Interviewer: Let's start with the sequences. The target is the DinB-like domain-containing protein from Bacteria, possibly one domain of it: MSEPPPLTLTQVAGLLRATAATLRAEADALGPDGLRWHPAPGEWCVNEVLGHIIEAERRGFAGRIREILDQPGKRLESWDVAQVARERRDCERDGLELLREFEELRDESVRLVLGLRPEQMELSGEHPLVGELRIVDLLHEWPHHDRNHVRQILANVQAYVWPHMGNAQRFSEVD
The starting design is a 74-residue minibinder: MSEREFKAFLRQFSFMDYEEKYQMLKALKDEGREEEIKELRRKLKSNKNPTDTEKKLLEVLEEAFPELFADEDK

Predicted complex (target, then binder):
């Protein structure tokens, strides 16, 4: 059969930890000035991507799971991503401080995930844009969402080094 | 919007899920920038060889804001 089985809670926790480890390694190597760098006007710097992941965890993943556990069937909220990013002003901050904040938050989230019981997986809330969201849905979306923004951060690193690649740019000139 | 600005916009959207795309576009609409959104849609529709990102963005625009474009298609 071609469809993969669902993740176990241990696998979800492991993928969530892997995100933090990946981001720590990239951020340490790039350094604070690189973390504040914008690849183009209007695009997020790495710090802004980190801030978005922090807010998505509080408002989206861990937050929605806690809301559903507390009040099954609850109407969930969609939140103003653009306004939150503007108000946070993350590119004015130390990115390694943001990373520590994320790591602490992620540790709490891993504990939440590992404490879930099988009978809780079908509990759900109602999202205004996509409809019913079960805890099991959020547990699979979480590592997927992480990887969206891990790709974004890695793309910022690629853009950061690009101007200094000389003729080696020709290896990677693709759309 | 310049070609450079459009390309940067598409790049950022390529990393966003539906909720994130929707909220970013809604912010423009709430700021009264509907004409920019309409112009974006026209540019996306005119592309003969759209990328996957361009196709996805057009889908989000039309699913999320169908009434915004009702008069555009007359």
């Amino acid at each position: 059969m071609s469809e993969p089985p669902p993740l176990t809670l241990t696998q979800v926790a492991g993928l969530l930890r892997a995100t933090a480890a990946t981001l720590r390694a990239e951020a340490d190597a790039l350094g604070p000035d690189g973390l504040r760098w914008h690849p183009a006007p209007g695009e997020w710097c790495v710090n802004e991507v980190l801030g978005h992941i922090i807010e998505a965890e509080r408002r989206g993943f861990a937050g929605r799971i806690r809301e559903i556990l507390d009040q099954p069937g609850k109407r969930l909220e969609s939140w103003d991503v653009a306004q939150v990013a503007r108000e946070r002003r993350d590119c004015e901050r130390d990115g390694l401080e943001l990373l520590r904040e994320f790591e602490e938050l992620r540790d709490e989230s891993v504990r939440l995930v590992l404490g879930l019981r099988p009978e809780q997986m079908e509990l759900s809330g109602e999202h205004p844009l996509v409809g019913e969201l079960r805890i099991v849905d959020l547990l699979h979306e979480w590592p997927h969402h992480d990887r969206n923004h891990v790709r974004q951060i890695l793309a910022n690193v690629q853009a950061y080094v690009w101007p200094h690649m000389g003729n080696a740019q020709r290896f990677s000139e693709v759309d | 919007m310049s070609e450079r600005e459009f390309k940067a916009f598409l790049r950022q959207f390529s990393f966003m899920d539906y909720e994130e795309k929707y909220q970013m576009l809604k912010a423009l609409k709430d700021e009264g920038r509907e004409e920019e959104i309409k112009e974006l849609r026209r540019k996306l529709k005119s592309n003969k060889n759209p990328t996957d990102t361009e196709k996805k963005l057009l889908e989000v625009l039309e699913e999320a804001f169908p009434e915004l474009f009702a008069d555009e298609d007359k």
Which part of the target does the binder sit on?

Designer: It sits on a surface built from several pieces of the target: a loop around Glu43 and Trp44, a second loop around Ser78 to Asp80, a strand edge near His127 to Val130, and helices carrying His52, Arg64, Val81, Arg86, Glu141, His145, His149 and Arg151. The surface mixes charged, polar and greasy patches. The binder meets it with its first two helices and the short loop between them. Structures and rankings alike are computed from a modelled interface, not measured, so whether any design really binds is unknown.

Interviewer: The first trial is Glu19Tyr, in binder helix 2. What does the glutamate do in the parent?

Designer: The binder's Glu19 forms a salt bridge with the target's Arg64, hydrogen-bonds to Ser78 and His127, and packs against those two and Leu129. With tyrosine, the design ranks far worse, so the parent stays. Tyr19 keeps only packing on His127 and Leu129, and neighbouring binder residues Tyr22 and Gln23 lose contacts too. The likely reason is that tyrosine has no negative charge to pair with Arg64.

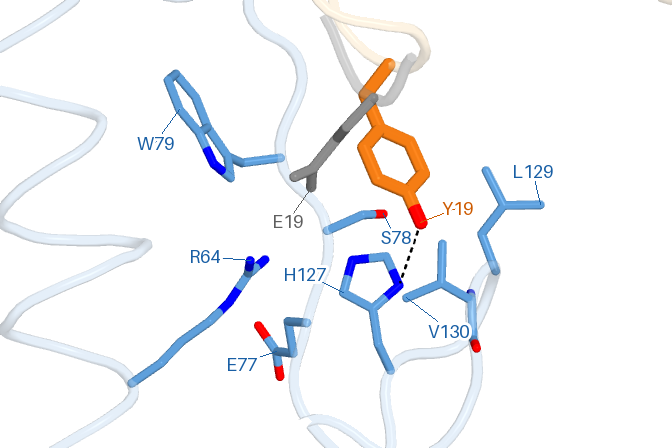
Glu19Tyr on the binder, old side chain gray and new one orange, with the target's Arg64, Ser78, His127 and Leu129 among the residues in blue. Throughout, dashed lines are the polar contacts of just the one model drawn; the text counts only contacts that most of the models share.

Interviewer: Next come two mutations together, Phe15Tyr/Met24Trp. Where are they?

Designer: Phe15 is in binder helix 1, packed on the target's Arg151, Gln152 and Ala155. Met24 is in helix 2, against the target's Ala82. The pair is a better predicted binder and becomes the parent. Tyr15 still packs on Arg151 and Gln152 but leaves Ala155, while Trp24 reaches Trp44, Val81 and Ala82. The larger aromatic surface at 24 probably helps, though this trial cannot divide the credit between the two.

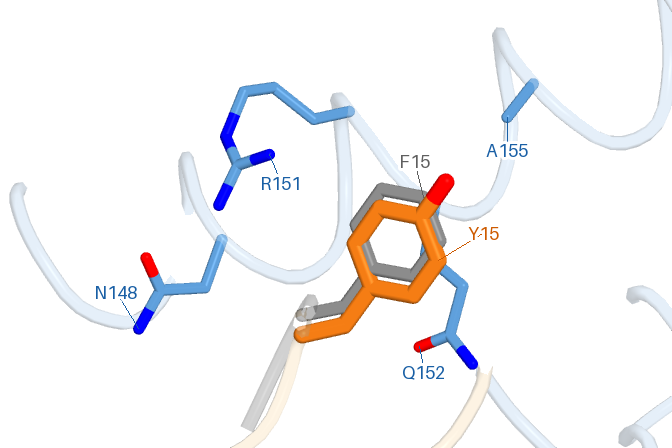
Phe15Tyr on the binder, with the target's Arg151, Gln152 and Ala155.

Interviewer: Now Lys29Glu, further along helix 2. What does the lysine hold?

Designer: Nothing steady on the target. Reversing its charge is predicted to be tolerated: the design ranks about the same, and the parent is kept. Glu29 has no steady target contact either, although the binder's Tyr18 loses its packing on Leu129 in this model. A side chain that is clear of the target probably has little to gain or lose there.

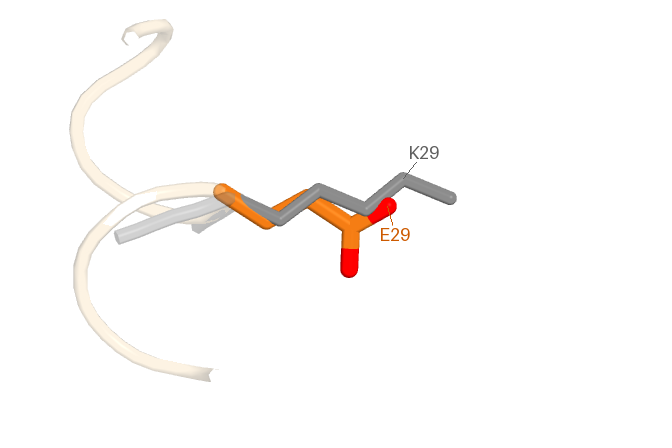
Lys29Glu on the binder, where no target residue is close enough to be drawn.

Interviewer: Another pair: Arg11Lys/Glu20Phe. What do the old residues contribute?

Designer: Arg11, in helix 1, packs on the target's Glu43 and makes a salt bridge with it. Glu20, in helix 2, hydrogen-bonds to the target's His52, His145 and His149, and packs on His52 and Val81. Together the mutations are predicted to destabilize the complex severely, so the parent stands. Lys11 retains both the packing and the salt bridge. Phe20 packs on Val81 and Ala82 but has none of the histidine hydrogen bonds, which a purely greasy side chain cannot make. That loss is the likelier culprit, but the trial doesn't separate the two.

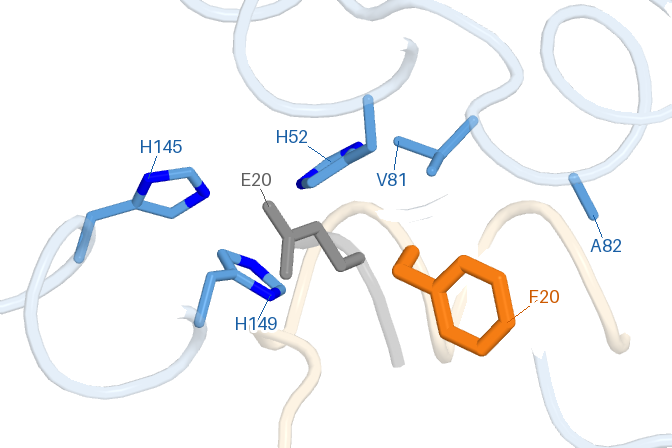
Glu20Phe on the binder, with the target's His52, Val81, Ala82, His145 and His149.

Interviewer: Gln12Ala/Glu20Leu also changes position 20. What does Gln12 do?

Designer: Gln12, in helix 1, hydrogen-bonds to the backbone of the target's Trp44 and to Gln152, and packs on Trp44. Glu20 has the histidine contacts just described. The double mutant is computed to be highly unfavorable, and the parent remains. The model gives no reliable placement for either new residue, so there are no new contacts to read. Both replacements remove polar groups, which may be the trouble, but their shares can't be told apart.

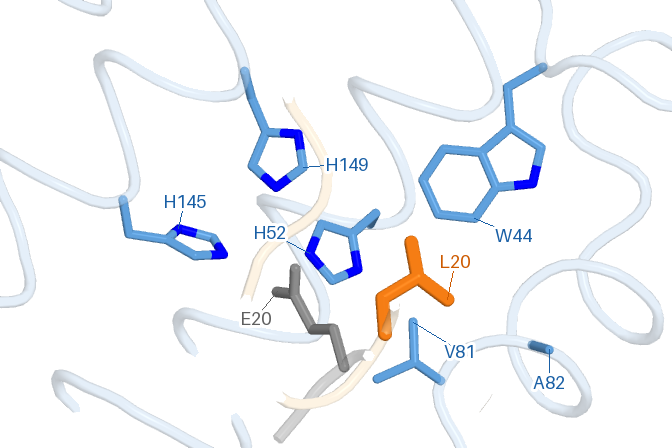
Glu20Leu on the binder, with the target's Trp44, His52, Val81, His145 and His149 among the residues drawn.

Interviewer: Trp24Gln revisits helix 2. What is the tryptophan touching now?

Designer: It packs on the target's Trp44, Val81 and Ala82. Replacing it with glutamine makes a poorer predicted binder, and the parent is unchanged. Gln24 only grazes Trp44 and Ala82. The binder's Gln23 picks up packing on Val81, but Glu20 gives up its own there. A smaller, polar side chain probably covers this greasy patch less well.

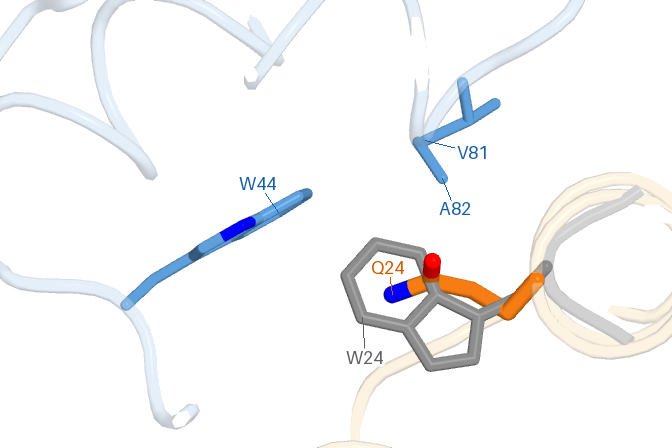
Trp24Gln on the binder, with the target's Trp44, Val81 and Ala82.

Interviewer: Then Glu20Gln, alone. It is nearly the same size, so does the charge matter?

Designer: In the parent, Glu20 hydrogen-bonds to the target's His52, His145 and His149 and packs on His52 and Val81. Glutamine there is predicted to be very damaging, so Glu20 stays in the parent. The modelled position of Gln20 is too uncertain to assign contacts. Since size and polarity barely change, the missing negative charge is the natural suspect.

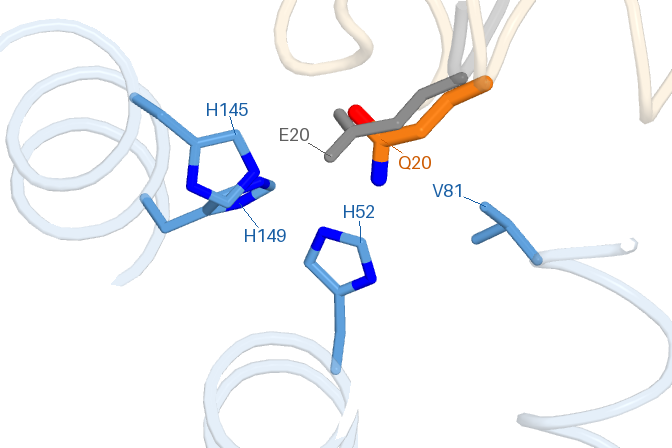
Glu20Gln on the binder, with the target's His52, Val81, His145 and His149.

Interviewer: Tyr18Met is at the start of helix 2. What does the tyrosine touch?

Designer: It packs on the target's Leu129 and Val130. The methionine version ranks far worse, and the parent holds. Met18 still packs on Leu129 but not on Val130, and the binder's Tyr22 loses its hold on Leu129. Loss of the aromatic ring is a plausible cause.

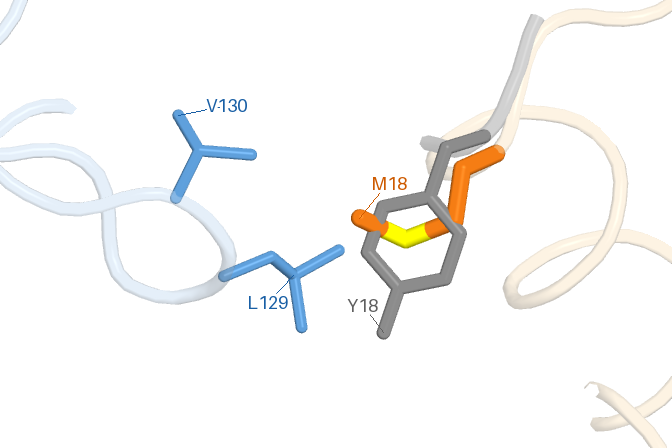
Tyr18Met on the binder, with the target's Leu129 and Val130.

Interviewer: Ser14Asp puts a negative charge in helix 1, near the target's Arg151. What does the serine do there?

Designer: Very little: it makes only marginal contact with Arg151. Even so, aspartate is predicted to destabilize the complex strongly, and the parent is retained. In the model, Asp14 gains a salt bridge with Arg151, plus a hydrogen bond from its own backbone to that residue. The contacts look improved, so they don't explain the result.

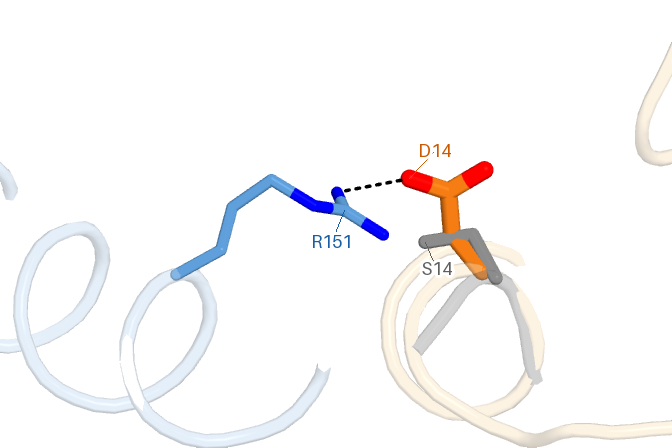
Ser14Asp on the binder, with the target's Arg151.

Interviewer: Tyr18Ile tries a branched greasy residue at 18. What is at stake?

Designer: The same tyrosine packing on the target's Leu129 and Val130. Isoleucine is computed to be unfavorable, and the parent doesn't change. Ile18 just brushes Val130, and the binder's Gln23 loses its hydrogen bond to Ser78. Being greasy seems not to be enough here; the smaller, non-aromatic side chain covers less.

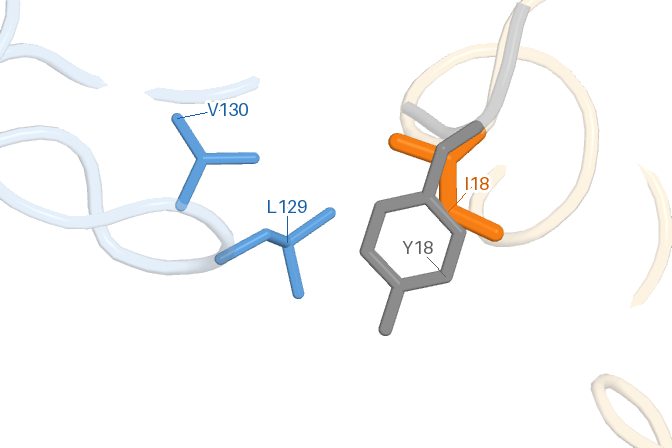
Tyr18Ile on the binder, with the target's Leu129 and Val130.

Interviewer: One helical turn on, Tyr22Asn. What does that tyrosine do?

Designer: It packs on the target's Leu129. With asparagine the design is a far poorer predicted binder, so Tyr22 stays. Asn22 has no dependable modelled placement. A small polar side chain is probably a weak partner for a leucine.

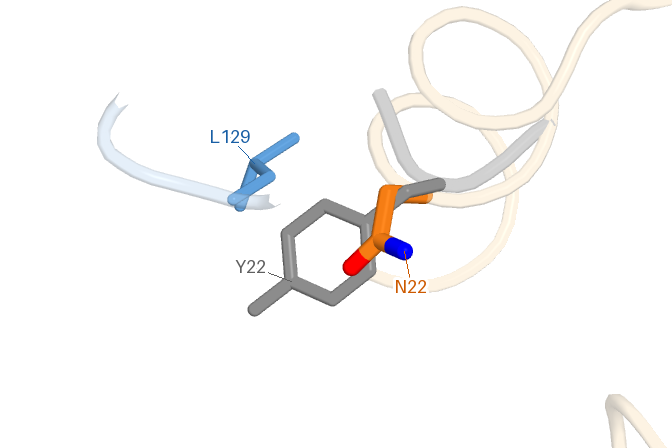
Tyr22Asn on the binder, with the target's Leu129.

Interviewer: Asp17Asn is in the loop between the helices. What surrounds the aspartate?

Designer: It lies close to the target's Glu141, another negative charge. Asparagine is predicted to be advantageous, and this version becomes the parent. Asn17 hydrogen-bonds to Glu141. Removing the like-charge clash while keeping a polar side chain is the likely reason.

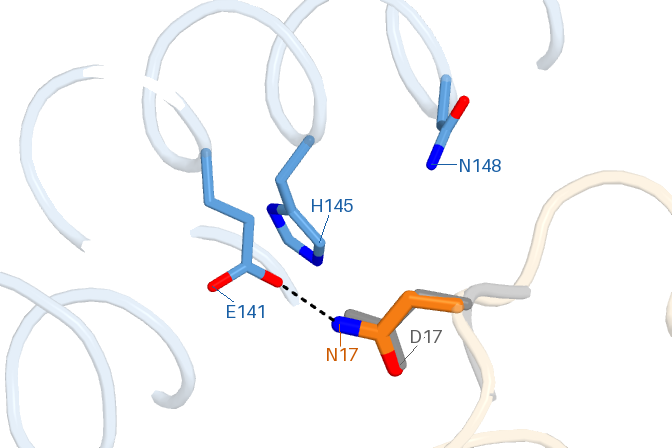
Asp17Asn on the binder, with the target's Glu141, His145 and Asn148.

Interviewer: Next door in the loop, Met16Phe. What does the methionine reach?

Designer: It makes only light contact with the target's Trp44. The swap to phenylalanine is predicted to be neutral, ranking about the same, and the parent is kept. Phe16 packs on Trp44 and His149, but the binder's Gln12 loses its hydrogen bond to Gln152 while gaining packing on Glu43. The gains and the loss may roughly cancel.

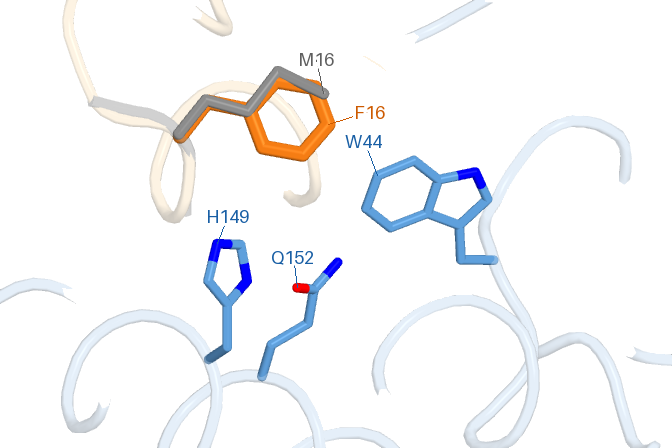
Met16Phe on the binder, with the target's Trp44, His149 and Gln152.

Interviewer: Lys29Glu comes up again, now with Asn17 in the parent. Is the setting any different?

Designer: Not locally: Lys29 still has no steady contact with the target. The mutation is again tolerated, with no real change in rank, and the parent stays. Glu29 touches nothing steadily either, which fits a position outside the interface.

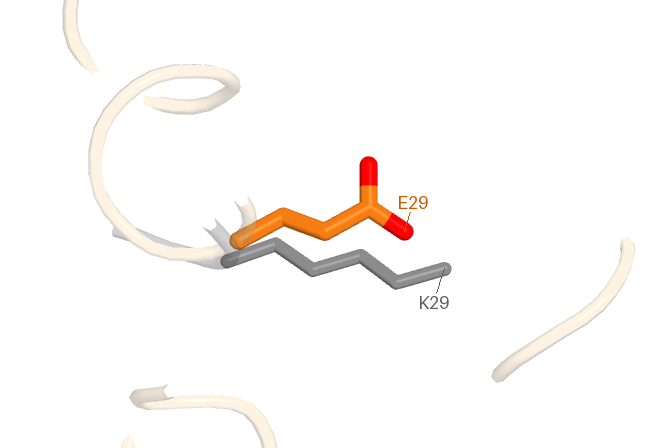
Lys29Glu on the binder in the Asn17 background, with no target residue close enough to be drawn.

Interviewer: Gln12Leu/Glu31Met changes both helices. What do the old side chains do?

Designer: Gln12 hydrogen-bonds to the backbone of the target's Trp44 and to Gln152, and packs on Trp44. Glu31, in helix 2, packs on the target's Arg86 and forms a salt bridge with it. The pair ranks far worse, leaving the parent in place. Leu12 and Met31 still pack on Trp44 and Arg86 respectively, but the hydrogen bonds and the salt bridge are gone. Losing those polar links probably costs more than the packing preserves, though the trial can't say which mutation does more harm.

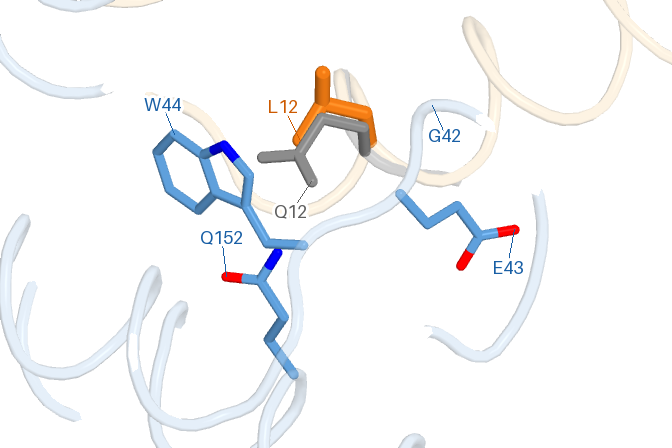
Gln12Leu on the binder, with the target's Gly42, Glu43, Trp44 and Gln152.

Interviewer: And Tyr18Ala, which cuts the side chain back almost entirely?

Designer: It removes the tyrosine that packs on the target's Leu129 and Val130. Alanine is a poorer predicted binder, and the parent stands. Ala18 makes no steady contact with the target, and the binder's Trp24 loses its packing on Val81. The missing aromatic surface again fits, although contacts alone don't explain why methionine ranks so much lower at this position.

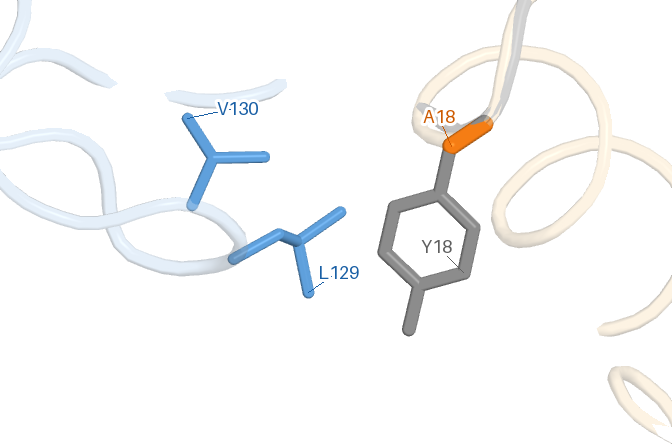
Tyr18Ala on the binder, with the target's Leu129 and Val130.

Interviewer: So which design is the overall best?

Designer: The parent from Asp17Asn, which carries Phe15Tyr/Met24Trp/Asp17Asn and ranks better than the start: MSEREFKAFLRQFSYMNYEEKYQWLKALKDEGREEEIKELRRKLKSNKNPTDTEKKLLEVLEEAFPELFADEDK

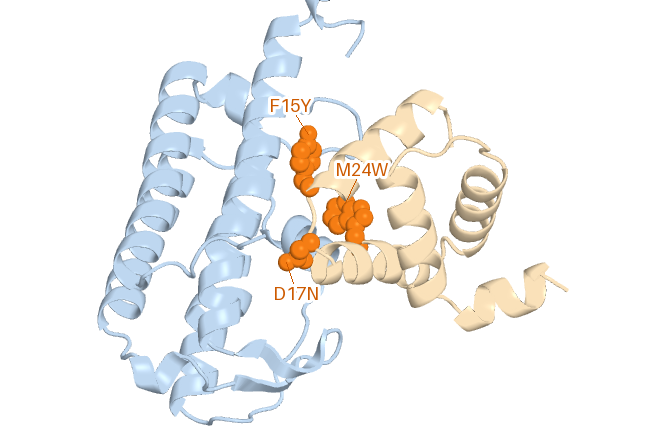
The whole final complex, target in pale blue and binder in pale orange, with the side chains that differ from the start as orange spheres.

Interviewer: What does this target want from a binder?

Designer: The predictions favor negative charge at two places in helix 2: Glu19 facing the target's Arg64, Ser78 and His127, and Glu20 facing its histidines, where even glutamine fails. They favor tyrosine at 18 and 22 against Leu129, with 18 also covering Val130; methionine, isoleucine and alanine all fall short at 18. At 24, tryptophan suits the patch of Trp44, Val81 and Ala82 better than glutamine does.

In the loop, a neutral polar residue at 17 is favored over a negative one beside Glu141. Polar Gln12 and acidic Glu31, which pairs with Arg86, look worth keeping, but they were only changed alongside other mutations, so that advice is less certain. The same holds for Tyr15. Arg11 pairs with Glu43, and lysine keeps that link in the model, but its own effect is untested.

Avoid swapping polar or charged contacts for greasy ones, and avoid shrinking the aromatics. Be wary of adding charge at 14, even where a new salt bridge appears. Positions 16 and 29 tolerate the changes tried, so they offer freedom rather than gains.